Mutating a minibinder against an Actinomycetota transcriptional regulator

The target was a transcriptional regulator from Actinomycetota, or possibly one domain of it: MKTYTVRAEWDTTGWWVVTVPDIRGAITQSRRLDQVAGDVAEVIELMTGETPGSYEIDLQWSVPVPAGAKAHEARDLRAEAEAADERAAAATGEAVRALFAEGFTYRDIGAMIGVSYQRAQQLAPGKARRAQSWGPVRKARRKVS

The starting design was a 63-residue minibinder: MEFYKYLSKSEKKILKSFLFEAKKFKNNPTILKRIIKQYKEYLKFPSKEELRYIIEEAIKKAQ

In silico complex, binder last:
């Protein structure tokens, strides 16, 4: 699936000027950023014959005012935070499964990683029923032979 | 439309896109002036004056 960079530049006329760098002469105007994908799709189809849904769009917008830099910074920081959250969730799941396989209780696993034991159980639901575990003696679960 | 035969296949598509956008914005003179300037960056022919004339003729025929 190909991806087109789509540039949207705010103009003083109150419109976004929309271009597609990889398609020479593909230009249109949009009133709002949320209209750009639909508006540019008309021009992409006219120029290349490709229909909506056969490609992805990477929208890159800009404005000629300093506030734009603040908006870009905020967007970039939010994207970084989202990516970090995804990495942390993946690392947490991997650690829970590895520690559970070693016989640690969900309460100790949660304390080790910094999540609740309920969260640790959620990450390994098929393994939540291990009858044997490491940790403090649990007389109610312990069978005397 | 003597210049049309001198346009490459790519330039003919660009001109087609120009006409499409001009018709879309036929009631917005400020945007039409911008469209002429924008598309002239990609076309050796025709001149800006000729592009304006083409728009004016296309708008008359659409009315």
């Amino acid at each position: 699936m190909k991806t087109y960079t789509v540039r949207a530049e705010w103009d003083t006329t109150g419109w976004w000027v929309v271009t597609v760098p990889d398609i020479r002469g593909a230009i249109t105007q949009s009133r709002r950023l949320d209209q750009v994908a639909g508006d540019v799709a008309e021009v992409i189809e006219l120029m290349t014959g490709e229909t909506p849904g056969s490609y992805e769009i990477d929208l890159q917008w800009s404005v000629p005012v300093p506030a734009g830099a603040k908006a870009h910074e905020a967007r970039d920081l939010r994207a970084e935070a989202e990516a970090a959250d995804e990495r942390a969730a993946a690392a947490t799941g991997e650690a829970v499964r590895a520690l559970f396989a070693e016989g640690f209780t969900y309460r100790d696993i949660g304390a080790m990683i910094g999540v609740s034991y309920q969260r640790a159980q959620q990450l390994a639901p098929g393994k939540a029923r291990r009858a044997q575990s490491w940790g403090p003696v649990r007389k109610a679960r312990r069978k005397v032979s | 439309m003597e210049f049309y035969k001198y346009l490459s296949k790519s330039e003919k598509k660009i001109l087609k896109s120009f006409l499409f956008e001009a018709k879309k914005f036929k009631n917005n003179p400020t945007i039409l002036k911008r469209i002429i300037k924008q598309y002239k960056e990609y076309l050796k022919f025709p001149s800006k004056e000729e592009l304006r004339y083409i728009i004016e003729e296309a708008i008359k025929k659409a009315q």

The site combined target strands carrying Asp11, Trp15, Val17 and Ile27 to Gln29, a loop including Arg24 and Gly25, and a helix presenting acidic Asp39 and Glu42 beside hydrophobic Val43, Leu46 and Met47. Two binder helices lay across it. Nothing was measured in a lab: all structures and binding effects were model predictions. Each variant mutated the best binder so far, called the reference, and was compared with it.

1. Ser17Asn with Tyr39Phe gave a better predicted binder, which became the reference. On the binder's first helix, Ser17 had only grazed the target, whereas Asn17 hydrogen-bonded to the backbone of target Gly25 and Ile27 and rested against Val43 and Met47. On the second helix, Phe39 gave up tyrosine's bonds to those same backbone residues but stayed against target Ile27. Asparagine seemingly took over the hydroxyl's job, although neither mutation was tested alone.

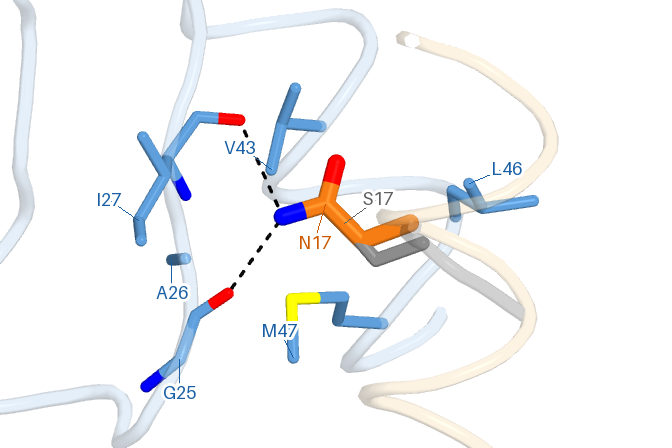
Ser17Asn near target Gly25, Ile27, Val43 and Met47, with the old side chain gray, the new one orange and target residues blue. These views use one predicted model apiece and draw its polar contacts as dashes; the discussion ignores those that don't recur across predictions.

2. Predicted binding was much weaker with Lys24Asn and Arg34Lys, and no reliable complex emerged. On the second helix, binder Arg34 had formed a salt bridge with target Asp11 and hydrogen bonds to Thr13 and Gln29. Binder Lys24, on the first, had lost its starting salt bridge to target Glu42 and only brushed it in the reference. Either mutation could have been responsible.

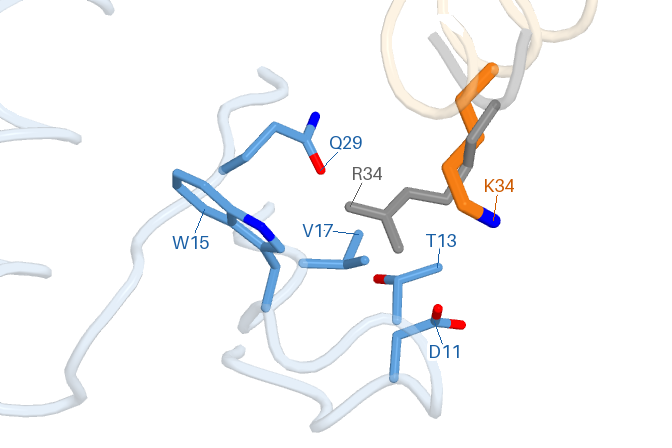
Arg34Lys, overlaid on the reference pose, near target Asp11, Thr13 and Gln29.

3. Ile31Val and Gln38Arg, both on the second helix, made a poorer predicted binder. Valine kept the contact with target Trp15. Arginine gained a salt bridge to target Glu9 and contact with Val17, but gave up glutamine's packing against Ile27 and hydrogen bond to Gln29. The new charge pair apparently did not make up for the other changes.

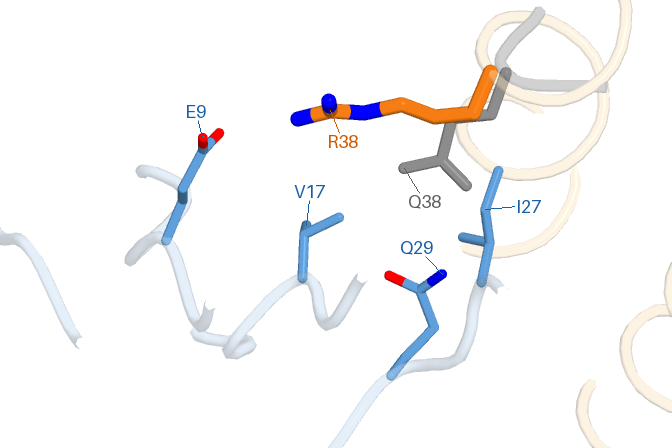
Gln38Arg among target Glu9, Val17, Ile27 and Gln29.

4. The Ile14Ala, Ile31Val variant was expected to be a weaker binder. Binder Ile14 had leaned on the target loop at Arg24 and Gly25, which the much shorter alanine scarcely reached. Lost packing was a plausible cost, but Ile31Val, despite retaining contact with target Trp15, had now appeared in two poorer variants.

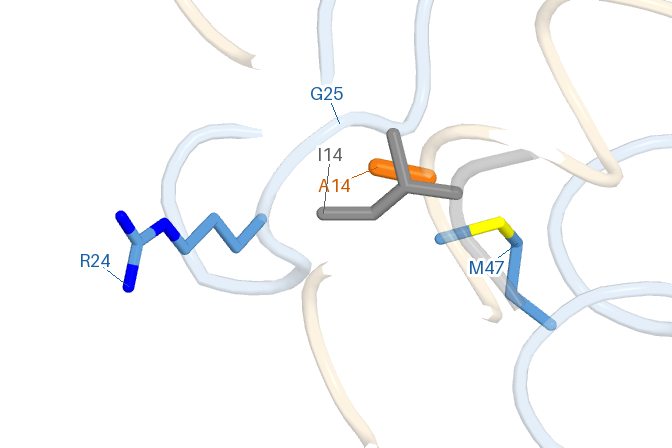
Ile14Ala beside target Arg24, Gly25 and Met47.

5. Glu21Pro with Phe25Leu left predicted binding far weaker, and the binder could not be placed with confidence. Its Glu21 had hydrogen-bonded to target Thr28, and its Phe25 had lain against target Trp15 and Gln29. Proline's side chain cannot hydrogen-bond and may have distorted the first helix, while leucine offered no aromatic face.

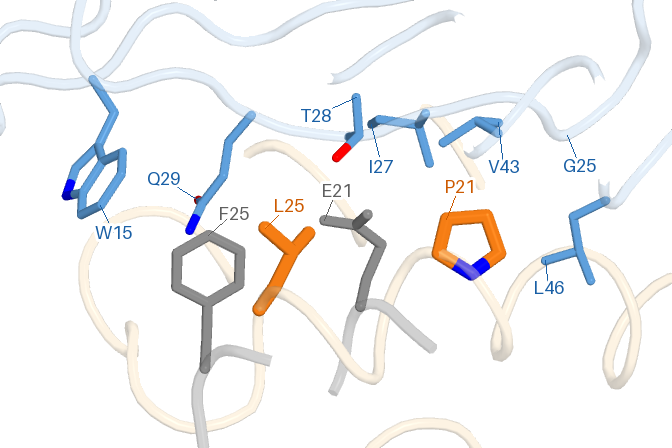
Glu21Pro and Phe25Leu near target Trp15, Ile27, Thr28 and Gln29.

6. Lys13Glu plus Lys24Ala produced a much poorer predicted binder with no dependable bound structure. Binder Lys13 had rested on target Met47, and binder Lys24 had sat near target Glu42. Removing two positive charges and adding a negative one probably made the first helix a worse match for the target's acidic helix.

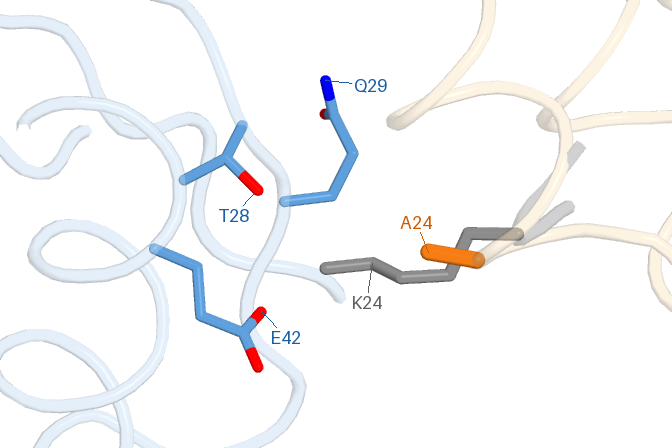
Lys24Ala, overlaid on the reference pose, near target Thr28, Gln29 and Glu42.

7. With Asn17Leu and Phe20Leu, predicted binding was about the same, so the reference stayed. Binder Leu17 traded backbone hydrogen bonds for packing against target Ala26, Val43 and Leu46, while binder Leu20 lost most of the ring's contact with target Glu42 and Leu46. New hydrogen bonds from binder Lys13 and Glu21 to the target backbone may have helped balance the losses.

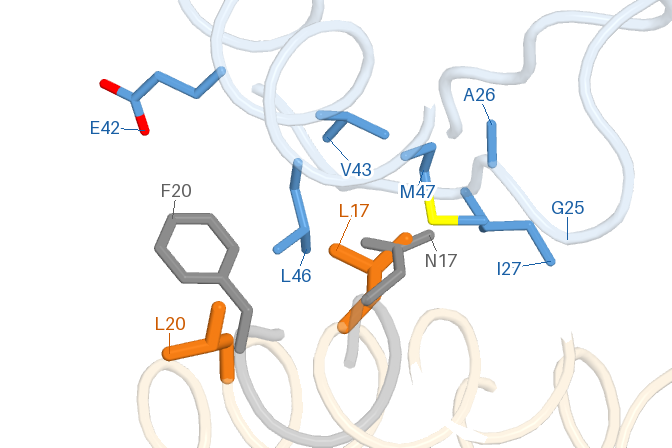
Asn17Leu and Phe20Leu near target Ala26, Glu42, Val43 and Leu46.

8. Combining Lys24Asn with Arg34Tyr made predicted binding much weaker and left the binder's placement uncertain. Tyrosine could not reproduce arginine's salt bridge to target Asp11, and asparagine removed the charge near target Glu42. Two acidic patches thus lost a positive neighbor at once, a possible reason for the drop.

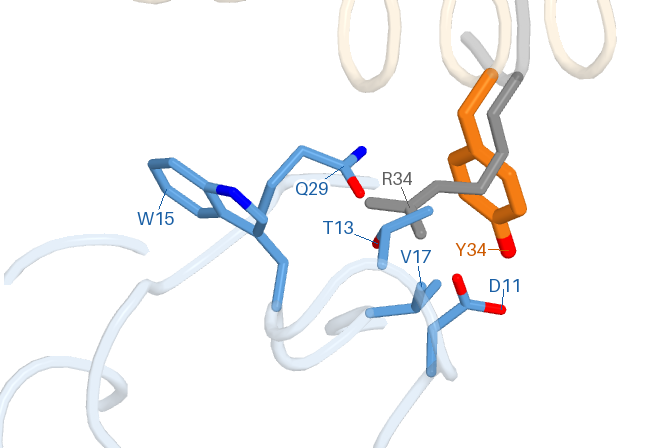
Arg34Tyr, overlaid on the reference pose, near target Asp11, Val17 and Gln29.

9. Arg34Asn and Phe39Thr left predicted binding essentially unchanged and were not kept. Asparagine replaced arginine's network with a hydrogen bond to target Asp11, and threonine only skimmed target Ile27. Binder Lys24 regained its salt bridge to target Glu42, perhaps compensating. Despite its many contacts, binder Arg34 was replaceable here, shifting suspicion for the earlier losses toward Lys24Asn.

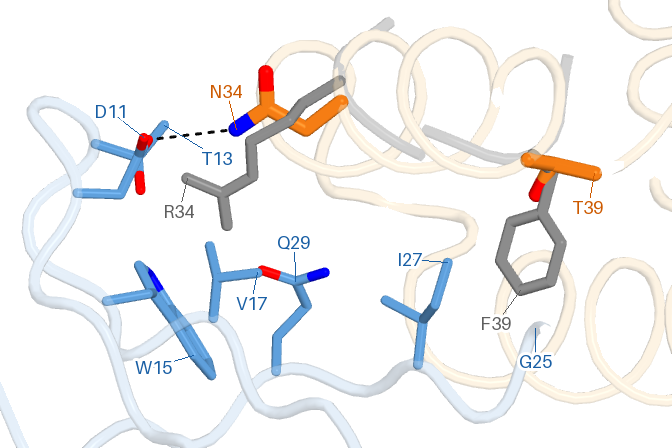
Arg34Asn and Phe39Thr near target Asp11, Thr13, Ile27 and Gln29.

10. The variant carrying Lys24Asn and Ile35Ser was expected to be a far weaker binder, and it yielded no convincing complex. Binder Ile35 had only brushed target Gln29, and binder Lys24 also made little contact, so direct contacts did not explain the result. The lost charge may have mattered, or serine may have destabilized the second helix.

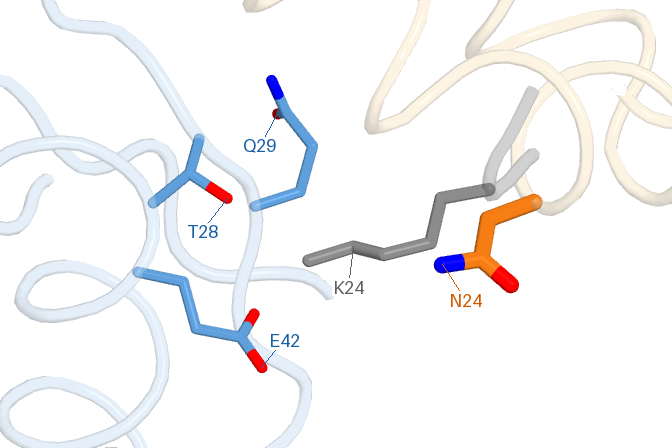
Lys24Asn, overlaid on the reference pose, beside target Thr28, Gln29 and Glu42.

11. Asn17Ser with Asn28Ser gave a poorer predicted binder. Binder Ser17 bonded to the backbone of target Gly25 but lost the bond to Ile27 and the packing against Val43 and Met47. Asn28, in a binder loop, had only a glancing contact with target Trp15 to lose, making position 17 the likelier cause.

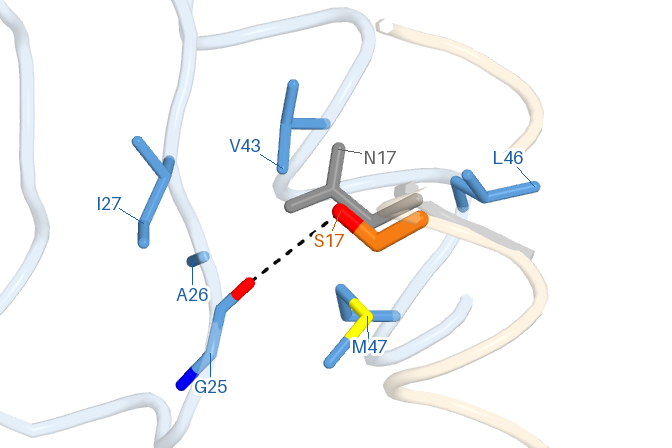
Asn17Ser among target Gly25, Ile27, Val43 and Met47.

12. After Ile31Thr and Arg34Leu, predicted binding was much weaker, with no trustworthy pose. Threonine put a smaller, more polar group where isoleucine had met target Trp15. Leucine, unlike arginine or the tolerated asparagine, offered target Asp11 no polar partner. Both changes may have loosened the second helix's hold.

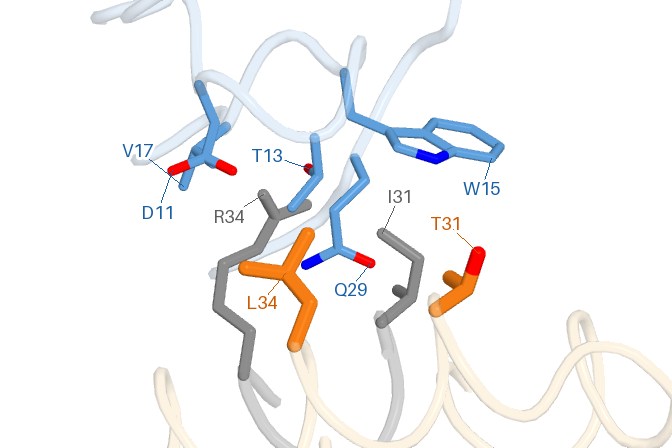
Arg34Leu and Ile31Thr near target Asp11, Trp15 and Gln29.

13. Lys24Thr and Gln38Leu made a far poorer predicted binder whose position on the target was unresolved. Leucine could not supply glutamine's hydrogen bond to target Gln29. Threonine was yet another uncharged replacement for binder Lys24 to accompany a large loss, suggesting that charge near target Glu42 mattered.

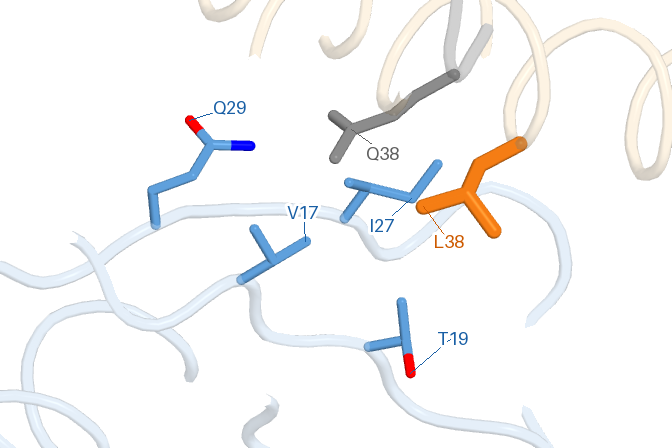
Gln38Leu near target Val17, Thr19, Ile27 and Gln29.

14. Predicted binding was far weaker for Phe25Glu with Gln38Asn, and no credible bound arrangement was found. Glutamate put a charge where an aromatic ring had covered target Trp15. Asparagine, one carbon shorter than glutamine, may have fallen short of target Gln29.

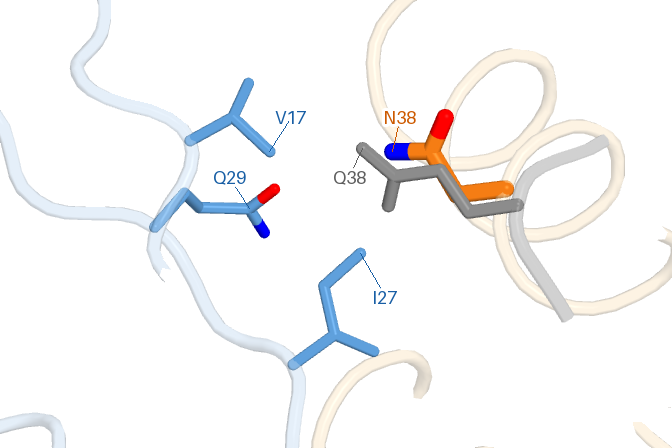
Gln38Asn beside target Val17, Ile27 and Gln29.

15. The Phe25Asn, Phe39Tyr variant was expected to be a weaker binder. Neither new side chain held a stable contact, so their packing against target Trp15, Gln29 and Ile27 disappeared, and the restored tyrosine did not recover its original hydrogen bonds. Gains elsewhere, including binder Phe18 against target Ile27, apparently could not compensate.

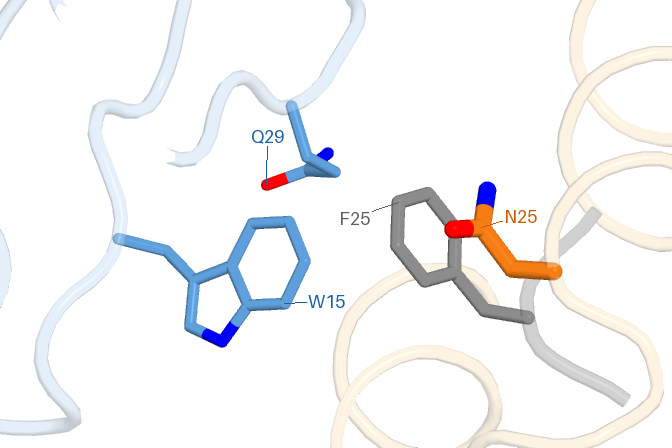
Phe25Asn beside target Trp15 and Gln29.

16. Asn17Trp together with Gln38Ile gave a much poorer predicted binder that could not be reliably positioned. Tryptophan was probably too bulky for the space between the target's Gly25 loop and Val43 helix, which had accommodated asparagine and leucine. Isoleucine also removed the amide that bonded to target Gln29.

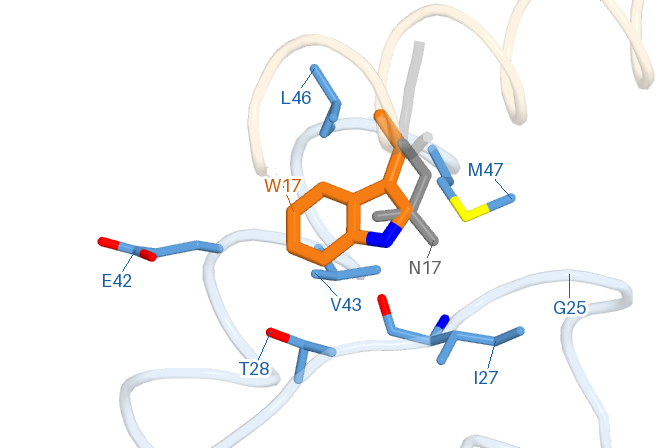
Asn17Trp, overlaid on the reference pose, near target Gly25, Ile27, Val43 and Met47.

17. Lys13Ile with Glu21Gln gave a far better predicted binder, which became the reference. Isoleucine kept the contact with target Met47 using a fully hydrophobic side chain. Glutamine retained the hydrogen bond to target Thr28 and added one to the backbone of Ile27, plausibly because an amide can donate where a carboxylate only accepts. Binder Lys24 also regained its salt bridge to target Glu42, though poorer variants had done that too. The two mutations' contributions could not be separated.

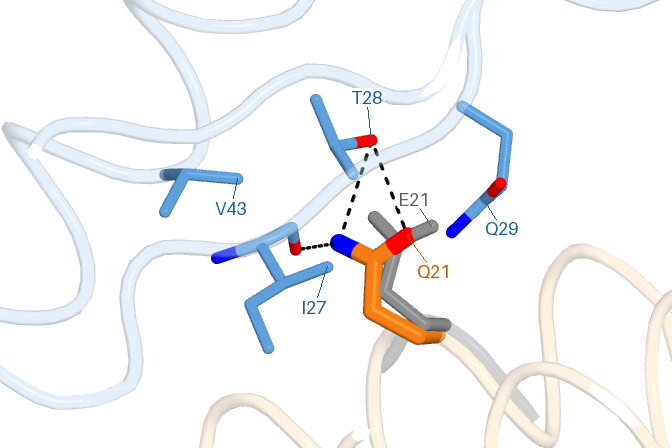
Glu21Gln near target Ile27, Thr28, Gln29 and Val43.

The best design carried Lys13Ile, Ser17Asn, Glu21Gln and Tyr39Phe, had a confidently modelled interface, and was expected to be a much stronger binder than the start: MEFYKYLSKSEKIILKNFLFQAKKFKNNPTILKRIIKQFKEYLKFPSKEELRYIIEEAIKKAQ

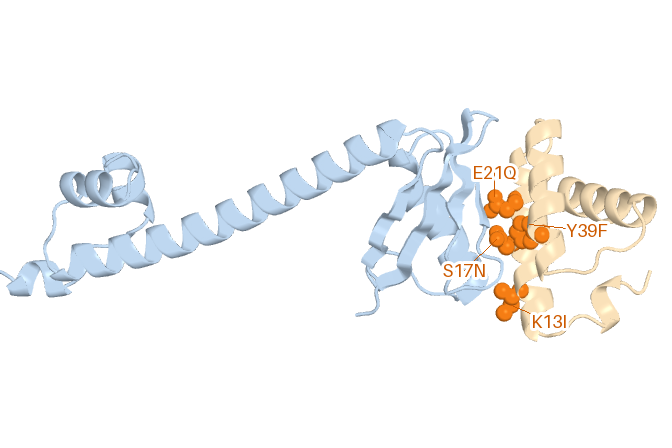
The final complex, with the target pale blue, the binder pale orange and side chains that differ from the start as orange spheres.

For this target, the predictions favored amides at binder positions 17 and 21, which between them hydrogen-bonded to the target's Gly25 and Ile27 backbone and to Thr28. Around these they favored hydrophobic packing: binder Ile13 on target Met47, binder Ile14 on the target's Arg24 and Gly25, binder Phe25 and Ile31 on target Trp15, and binder Phe39 on target Ile27. They also favored keeping binder Lys24, which in the final design bridged target Asp39 and Glu42, and binder Gln38, which bonded to target Gln29. Binder positions 20, 34 and 39 showed some latitude, accepting leucine, asparagine and threonine respectively in particular pairings, as position 17 accepted leucine.

Because mutations always came in pairs, lessons about single positions remain inferences. Within that limit, the predictions favored avoiding an uncharged residue at binder position 24, replacements for Gln38, smaller or polar side chains at 14, 25 and 31, serine or bulky tryptophan at 17, and proline at 21.